# Mutating an antibody Fv against an AraC/XylS-type helix-turn-helix protein

The starting design was an antibody Fv of 227 residues, set against an HTH araC/xylS-type domain-containing protein from Enterobacteriaceae. All structures and binding outcomes here were predicted by computation, and none was measured.

Target sequence: MSPLRYQKWLRLNEVRRTMLNEHYDVTTAAYAVGYESLSHFRREYLRMFGESPKRDITRLRKSVGQL

Starting design: VH: EVQLVESGGGLVQPGGSLRLSCAASGFTSKYDQDHWVRQAPGKGLEWVARIVARYGYTRYADSVKGRFTISADTSKNTAYLQMNSLRAEDTAVYYCSRYEIRGGPVYDVWGQGTLVTVSS VL: DIQMTQSPSSLSASVGDRVTITCRASQDIEDALAWYQQKPGKAPKLLIYSADNLASGVPSRFSGSRSGTDFTLTISSLQPEDFATYYCQQYYEMPLTFGQGTKVEIK

Structure prediction before any mutation:
Amino acid sequence: MSPLRYQKWLRLNEVRRTMLNEHYDVTTAAYAVGYESLSHFRREYLRMFGESPKRDITRLRKSVGQL
Amino acid sequence: EVQLVESGGGLVQPGGSLRLSCAASGFTSKYDQDHWVRQAPGKGLEWVARIVARYGYTRYADSVKGRFTISADTSKNTAYLQMNSLRAEDTAVYYCSRYEIRGGPVYDVWGQGTLVTVSS
Amino acid sequence: DIQMTQSPSSLSASVGDRVTITCRASQDIEDALAWYQQKPGKAPKLLIYSADNLASGVPSRFSGSRSGTDFTLTISSLQPEDFATYYCQQYYEMPLTFGQGTKVEIK
């Protein structure tokens, strides 16, 4: 794994964590890790995880069984 | 209670420098974005700069790029705006702000503003 | 950069009136739009985020809506404390940009 791809993976997982655990909305979570454009963030998120941020978080919240 | 307090404004000659501070109190360590927004007398709002303190990511408006530097000292929960090569058009009230975005409705926190006047 | 065009630049209204302010984005910004209220000598205060969500502590007479790149702030029944200047702001991409403001004055 390249250092650059690993760095992107870390940033995008931090977005997931803050949305799941700290209830950040998608926009704020993306900006918190240094994104400057939501369209760029959305494309990278989809490329990395195969789902849009909103669908991914909705699915993950159901998997944890906490509502 | 949460609070932001700006300081460091004043009167300065063109070409001079000032350093603004934004001291935060009552916040949790989850606040990781500090913004500066300015307002010239009688004019609208202009975004100036942002820092993600945890990671050190910065971004500037084109009007200040190369002249202003935003920084943060997380041990003091304080953000700074170093303003160099000041021009008359930099005259404004400077606000710092943070957003609270944890579960439920969003709200923002702004300081009271600090006036910077650039004049001969 | 994304330009935000706000209209009108000012309006006069009476207590109890329904007031509508519009903001148009120069490109698609999805729902990444905030509305702020500012009174003379005070910092701005967030009213609406994500186009139509009320911020904490904001009265329900304020509402926001979106149609494409057109965004609307509505005050259903204007109150004395609502005479202020209102700004829209896009946060879809940096640099963050504001509309030029709408001053709401007493008639």

Residues are numbered sequentially along each chain, not by an antibody scheme. Binder residues are marked VH or VL.

The Fv sat across two target helices and the loop between them. CDR-L3 ran along that loop, where VL Y92 and VL M94 paired their backbones with target L38 and E36. CDR-H2 covered target A32, V33 and G34, while CDR-H3 reached target Y24 and D25. Two salt bridges joined VH R59 to target E36 and VL E30 to target R42.

Each step mutated the baseline, meaning the best design up to that point, and was compared with it.

## Step 1: VH R50K

VH R50, in CDR-H2, only grazed target Y31, G34, Y35 and E36. With lysine in its place, the design was a poorer predicted binder, and the baseline was kept.

The variant could not be placed on the target with confidence. Lysine keeps the charge, so arginine's longer reach or its several hydrogen-bond donors may have mattered.

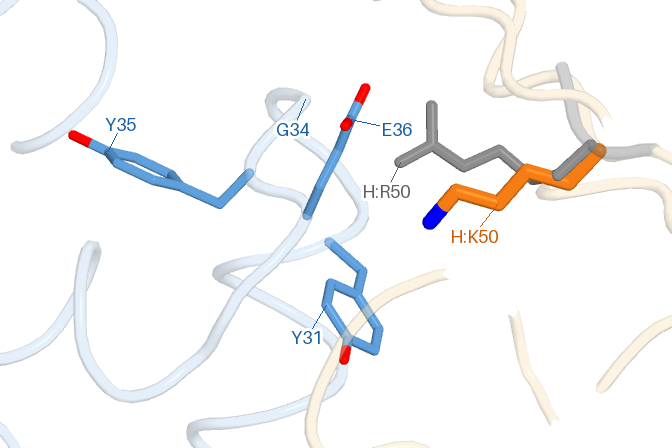
VH R50K, laid onto the baseline's pose, with the old side chain in gray, the new one in orange and target Y31, G34, Y35 and E36 in blue. The close-ups each come from a single predicted structure, whose polar contacts are dashed; a bond that most other predictions lack is treated as absent in the text.

## Step 2: VH I101G and VL Y91S

VH I101, in CDR-H3, rested against target D25. VL Y91, in CDR-L3, packed against target T27 and made a backbone hydrogen bond with target Y31. Shrinking both gave a comparable predicted binder, and neither mutation was kept.

VH G101 only brushed target E22, H23 and Y24. VL S91 lost the packing but retained the hydrogen bond. Neither large side chain seemed essential, although opposing effects could have cancelled.

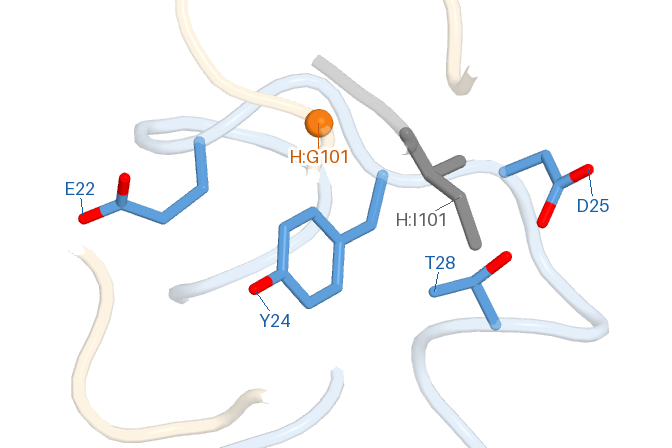
VH I101G, with target E22, Y24, D25 and T28.

## Step 3: VH Y55L and VL E93Y

VH Y55, in CDR-H2, lay against target V33. VL E93, in CDR-L3, touched target S37 and made a backbone hydrogen bond with target Y31. The double mutant was a poorer predicted binder and was dropped.

No reliable arrangement of the complex emerged. One mutation removed a ring and the other put a ring in place of an acid, and this step alone could not separate their effects.

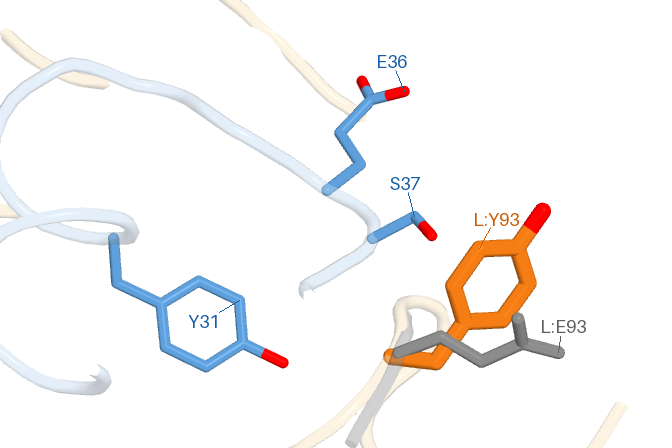
VL E93Y, with target Y31, E36 and S37.

## Step 4: VH R54Q and VH Y57T

In CDR-H2, VH R54 sat close to the like charge of target R17, and VH Y57 covered target V33 and G34. Together the mutations made a poorer predicted binder, so the baseline stood.

The binding position became uncertain. Any relief of charge repulsion may have been outweighed by the loss of a broad ring over target G34, but neither mutation was tested alone.

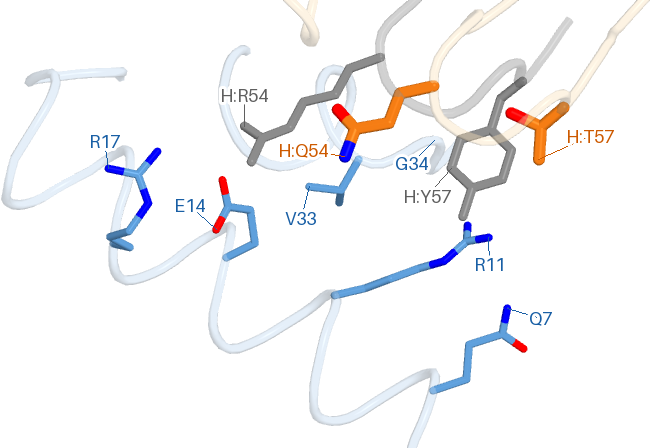
VH Y57T and VH R54Q, with target Q7, R11, E14, R17, V33 and G34.

## Step 5: VH Y55L

This time VH Y55, the neighbor of target V33, was changed to leucine by itself. The result was neither a better nor a poorer predicted binder, and it was not adopted.

VH L55 still packed against target V33, suggesting that a nonpolar side chain was enough here. That made VL E93Y the likelier source of the loss in step 3.

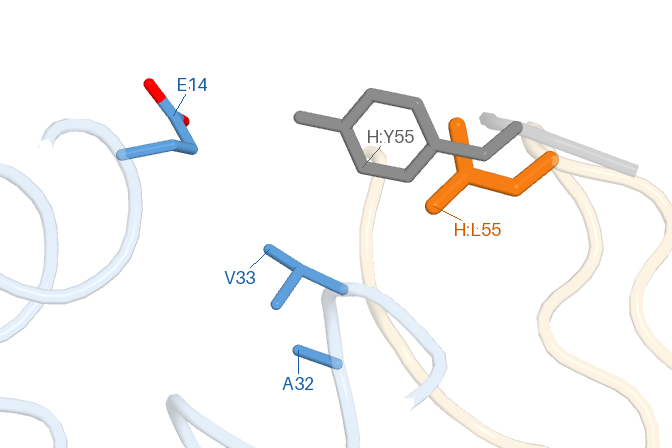
VH Y55L, with target E14, A32 and V33.

## Step 6: VL E93D

VL E93, with its contact to target S37 and backbone hydrogen bond with target Y31, was shortened by one methylene. This produced a poorer predicted binder, and glutamate stayed.

The model no longer settled on a dependable complex, so negative charge alone was evidently insufficient. Aspartate has less reach and different backbone preferences, which could disturb a residue lying between the two that paired with the target's main chain.

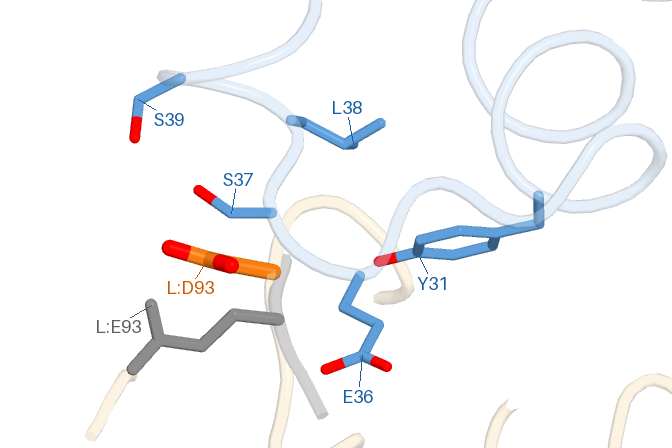
VL E93D, with target Y31, E36, S37, L38 and S39.

## Step 7: VH Y55L and VH T58N

The leucine replacement at VH Y55, beside target V33, was combined with a mutation at VH T58, which scarcely reached target E36. The pair was a poorer predicted binder and was discarded.

Its placement on the target was unreliable. Since VH Y55L alone had been neutral, VH T58N or the combination was probably responsible. The threonine's faint contact did not explain this, though its branched side chain may have supported the shape of CDR-H2.

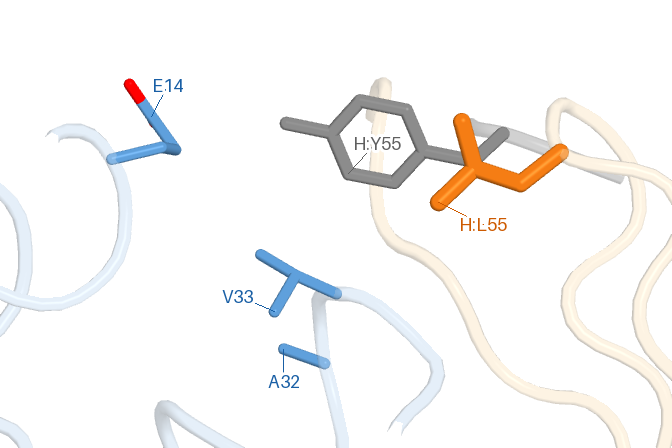
VH Y55L, with target E14, A32 and V33.

## Step 8: VH R54Y and VL E93K

VH R54, near target R17, became aromatic, while VL E93, against target S37 and backbone-bonded with target Y31, reversed its charge. The baseline remained in place, as the variant was a poorer predicted binder.

There was no trustworthy model of its contacts. Step 6 made VL E93K a plausible cause, but a contribution from VH R54Y could not be excluded.

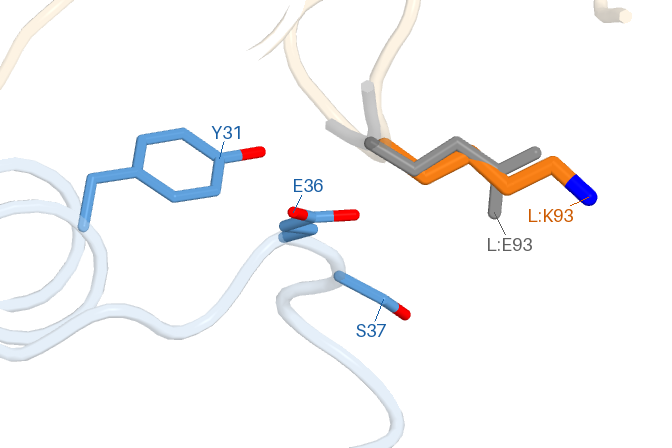
VL E93K, with target Y31, E36 and S37.

## Step 9: VL Y92E

VL Y92, in CDR-L3, packed against target L38 and S39 and made backbone hydrogen bonds with target Y31 and L38. Glutamate here gave a better predicted binder, which became the baseline.

VL E92 kept both backbone bonds, added a hydrogen bond to the backbone of target S39 and formed a salt bridge with target R42. VL E30 lost its own bridge to that arginine. A carboxylate suits the start of a helix, where backbone NH groups are exposed, and satisfying both that site and target R42 probably outweighed the lost packing.

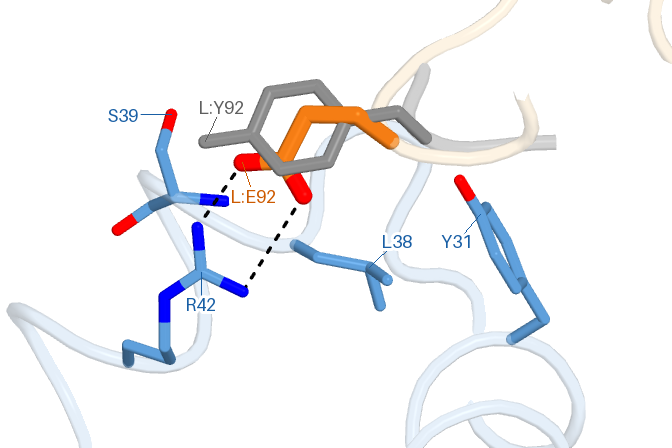
VL Y92E, with target Y31, L38, S39 and R42.

## Step 10: VH Y31K and VL M94K

In the new baseline, VH Y31 of CDR-H1 hydrogen-bonded to target E14 and R17 and packed against target T18, E22, Y24 and A32. VL M94 lay against target Y31 and E36 and paired its backbone with the latter. With lysine at both positions, the design was a much poorer predicted binder and was set aside.

No convincing complex was found. Burying charge where uncharged side chains had packed may have been costly, but the loss could not be assigned to either site.

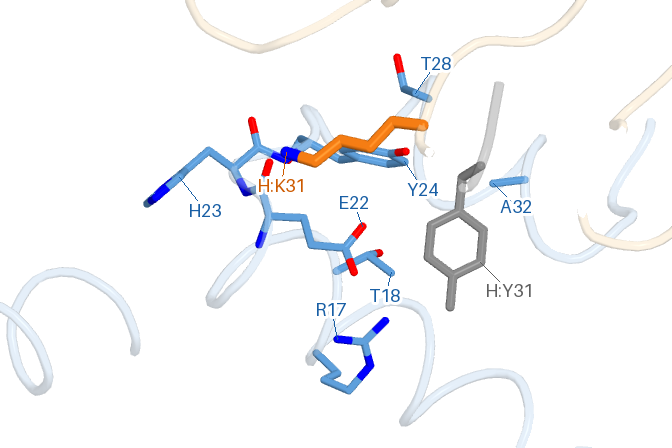
VH Y31K, laid onto the baseline's pose, with target R17, T18, E22, H23, Y24, T28 and A32.

## Step 11: VH Y31L

VH Y31, with its bonds to target E14 and R17 and its broad packing, was now changed alone. The leucine variant was about as good a predicted binder as the baseline, which was retained.

VH L31 made no consistent target contact. Elsewhere, VH R50 gained a salt bridge with target E36, and VH R54 gained one with target E14 while approaching the like charge of target R17. These bridges may have compensated, and the tyrosine appeared replaceable despite its many contacts.

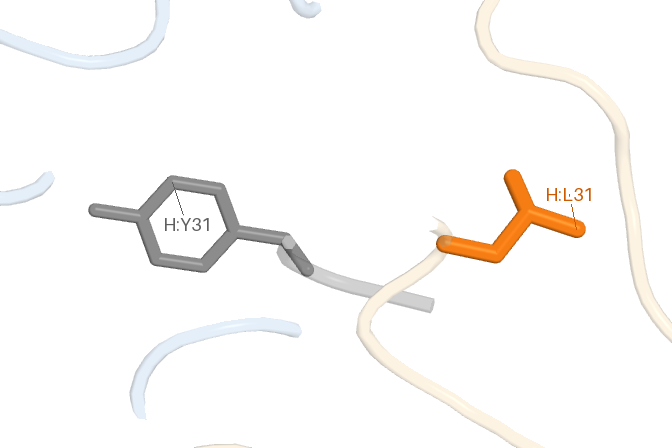
VH Y31L, with the earlier binder laid onto the new pose and no target residue close enough to draw.

## Step 12: VH I101L and VL E92Y

VH I101 packed against target Y24 and D25. VL E92 held target R42 and the backbone of target S39, alongside its backbone bonds with target Y31 and L38. Changing the first to leucine and restoring tyrosine at the second yielded a much poorer predicted binder, which was not kept.

Its position on the target was unresolved. Undoing step 9 probably contributed, although the leucine was never tested separately.

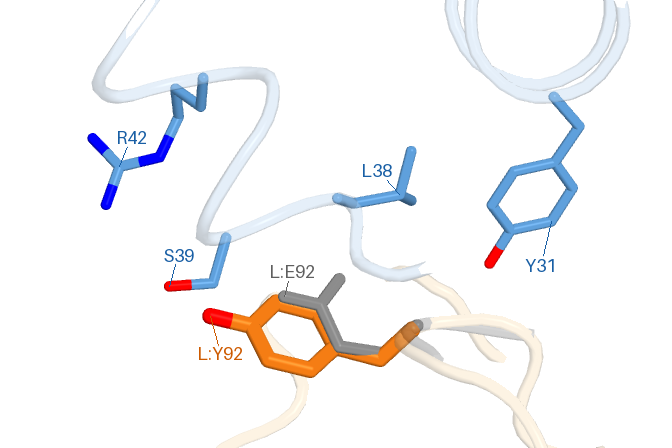
VL E92Y, with target Y31, L38, S39 and R42.

## Step 13: VH Y57F

VH Y57, lying over target V33 and G34, lost its hydroxyl. The design was an essentially equivalent predicted binder, and the baseline did not change.

VH F57 covered the same two residues. The ring therefore seemed to supply the contact, with little help from the hydroxyl.

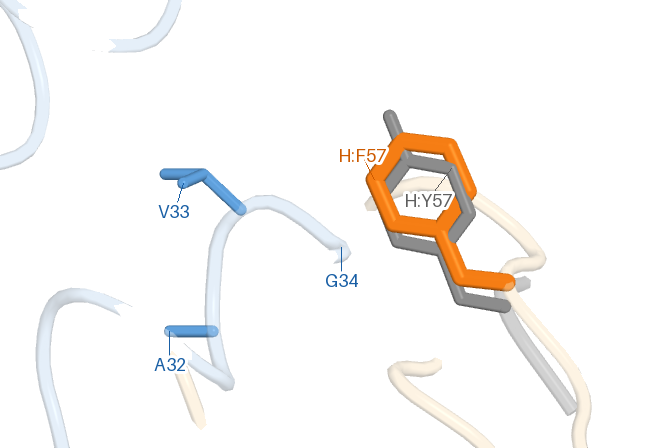
VH Y57F, with target A32, V33 and G34.

## Step 14: VH Y57M and VL E93G

Methionine replaced the VH Y57 ring over target V33 and G34, and glycine replaced VL E93, which touched target S37. A much poorer predicted binder resulted, and both mutations were dropped.

The complex could not be modelled with confidence. Methionine lacks a flat face and glycine may have loosened CDR-L3, so either or both could have been responsible.

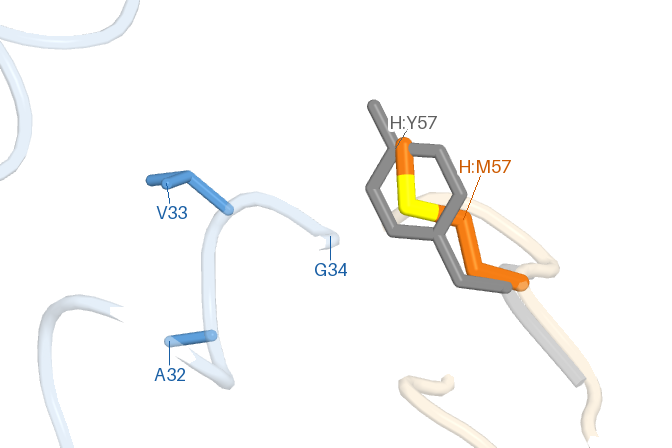
VH Y57M, laid onto the baseline's pose, with target A32, V33 and G34.

## Step 15: VH Y55N

In this baseline, VH Y55 made only glancing contact with target E14 and A32. Asparagine made the design a poorer predicted binder, so tyrosine stayed.

VH N55 hydrogen-bonded to the backbone of target A32, and VH R54 bridged to target E14 while nearing target R17. However, VH Y31 lost its bond to target E14 and its packing on target T18 and E22. Those losses were a doubtful explanation, given step 11. As leucine had been tolerated earlier, VH position 55 may simply prefer nonpolar bulk.

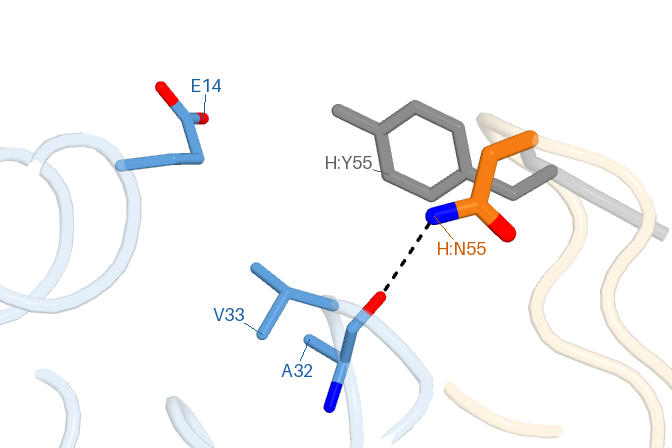
VH Y55N, with target E14, A32 and V33.

## Step 16: VH I101K

VH I101, resting against target Y24 and D25, was changed to lysine. This variant was a better predicted binder and took over as the baseline.

VH K101 only skimmed target H23 and Y24, so direct contacts did not explain the gain. Longer-range attraction to the acidic target E22 and D25 was one possibility, although no salt bridge appeared.

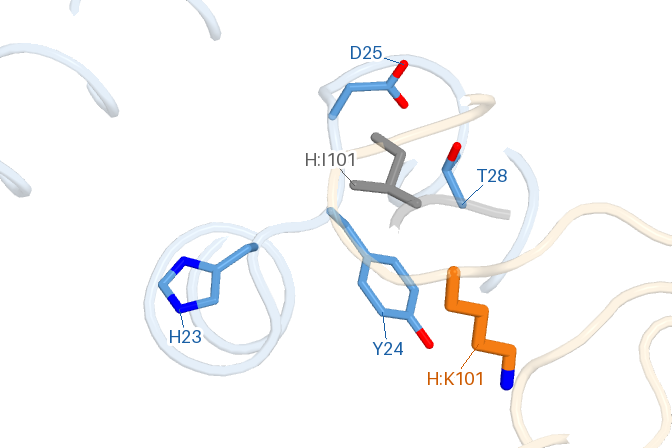
VH I101K, with target H23, Y24, D25 and T28.

## Step 17: VH Y57F and VL L96W

VH Y57 covered target V33 and G34, whereas VL L96, in CDR-L3, had no consistent target contact. The two mutations gave a better predicted binder, and both were carried forward.

VH F57 preserved the existing packing, and VL W96 reached target Y31. In CDR-H3, VH P105 gained packing against target T27 and Y31, while VH G103 lost a backbone bond with target H23. VH Y57F had been neutral on an earlier baseline, so the tryptophan probably drove the gain by enclosing target Y31 more fully, though it was not tested alone.

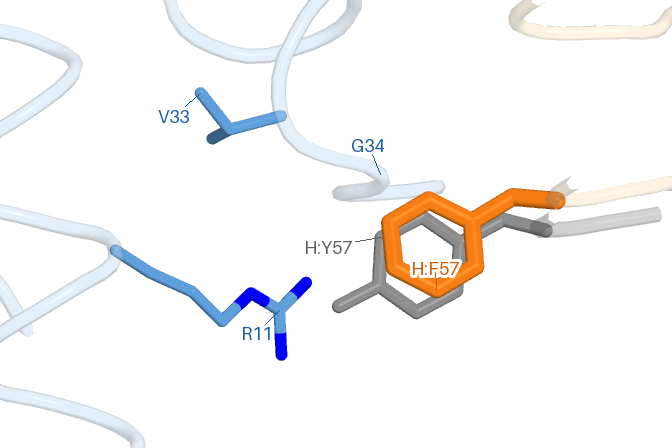
VH Y57F, with target R11, V33 and G34.

## The resulting design

The best design carried VH Y57F, VH I101K, VL Y92E and VL L96W. It was a far better predicted binder than the starting Fv, with moderate confidence in the modelled interface.

Final design: VH: EVQLVESGGGLVQPGGSLRLSCAASGFTSKYDQDHWVRQAPGKGLEWVARIVARYGFTRYADSVKGRFTISADTSKNTAYLQMNSLRAEDTAVYYCSRYEKRGGPVYDVWGQGTLVTVSS VL: DIQMTQSPSSLSASVGDRVTITCRASQDIEDALAWYQQKPGKAPKLLIYSADNLASGVPSRFSGSRSGTDFTLTISSLQPEDFATYYCQQYEEMPWTFGQGTKVEIK

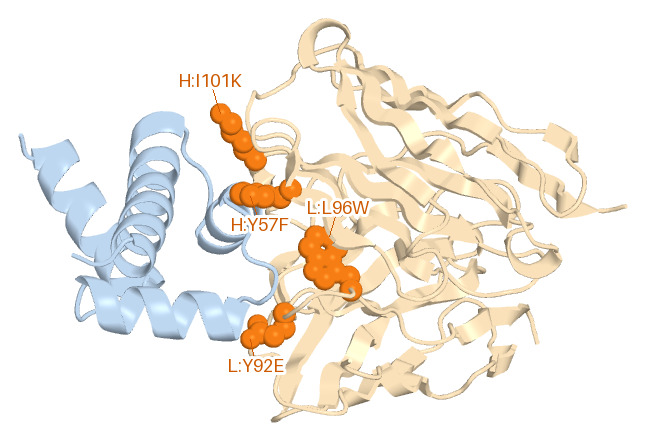
The whole final complex, with the target in pale blue, the binder in pale orange and the side chains that differ from the start as orange spheres.

## What this target wants from a binder

The predictions favored an interface built around target Y31 and the loop that follows it. In the final model, VH Q33, VH P105, VL M94 and VL W96 surrounded that tyrosine, with the large aromatic at VL 96 a likely asset. The backbones of VL 92 and VL 94 paired with target L38 and E36.

Charge was favored at specific sites. Glutamate at VL 92 engaged target S39 and R42, and arginines at VH 50 and VH 59 bridged to target E36. VH R54 ended up paired with target E14, and lysine was favored at VH 101 beside target Y24, for less clear reasons. Near target V33 and G34, either tyrosine or phenylalanine served at VH 57, and tyrosine or leucine at VH 55.

The predictions argued against lysine at VH 50, asparagine at VH 55 and replacing VL E93, even with aspartate. Evidence against losing the ring at VH 57, changing VH T58, or placing lysine at VH 31 or VL 94 came only from paired mutations and was less certain.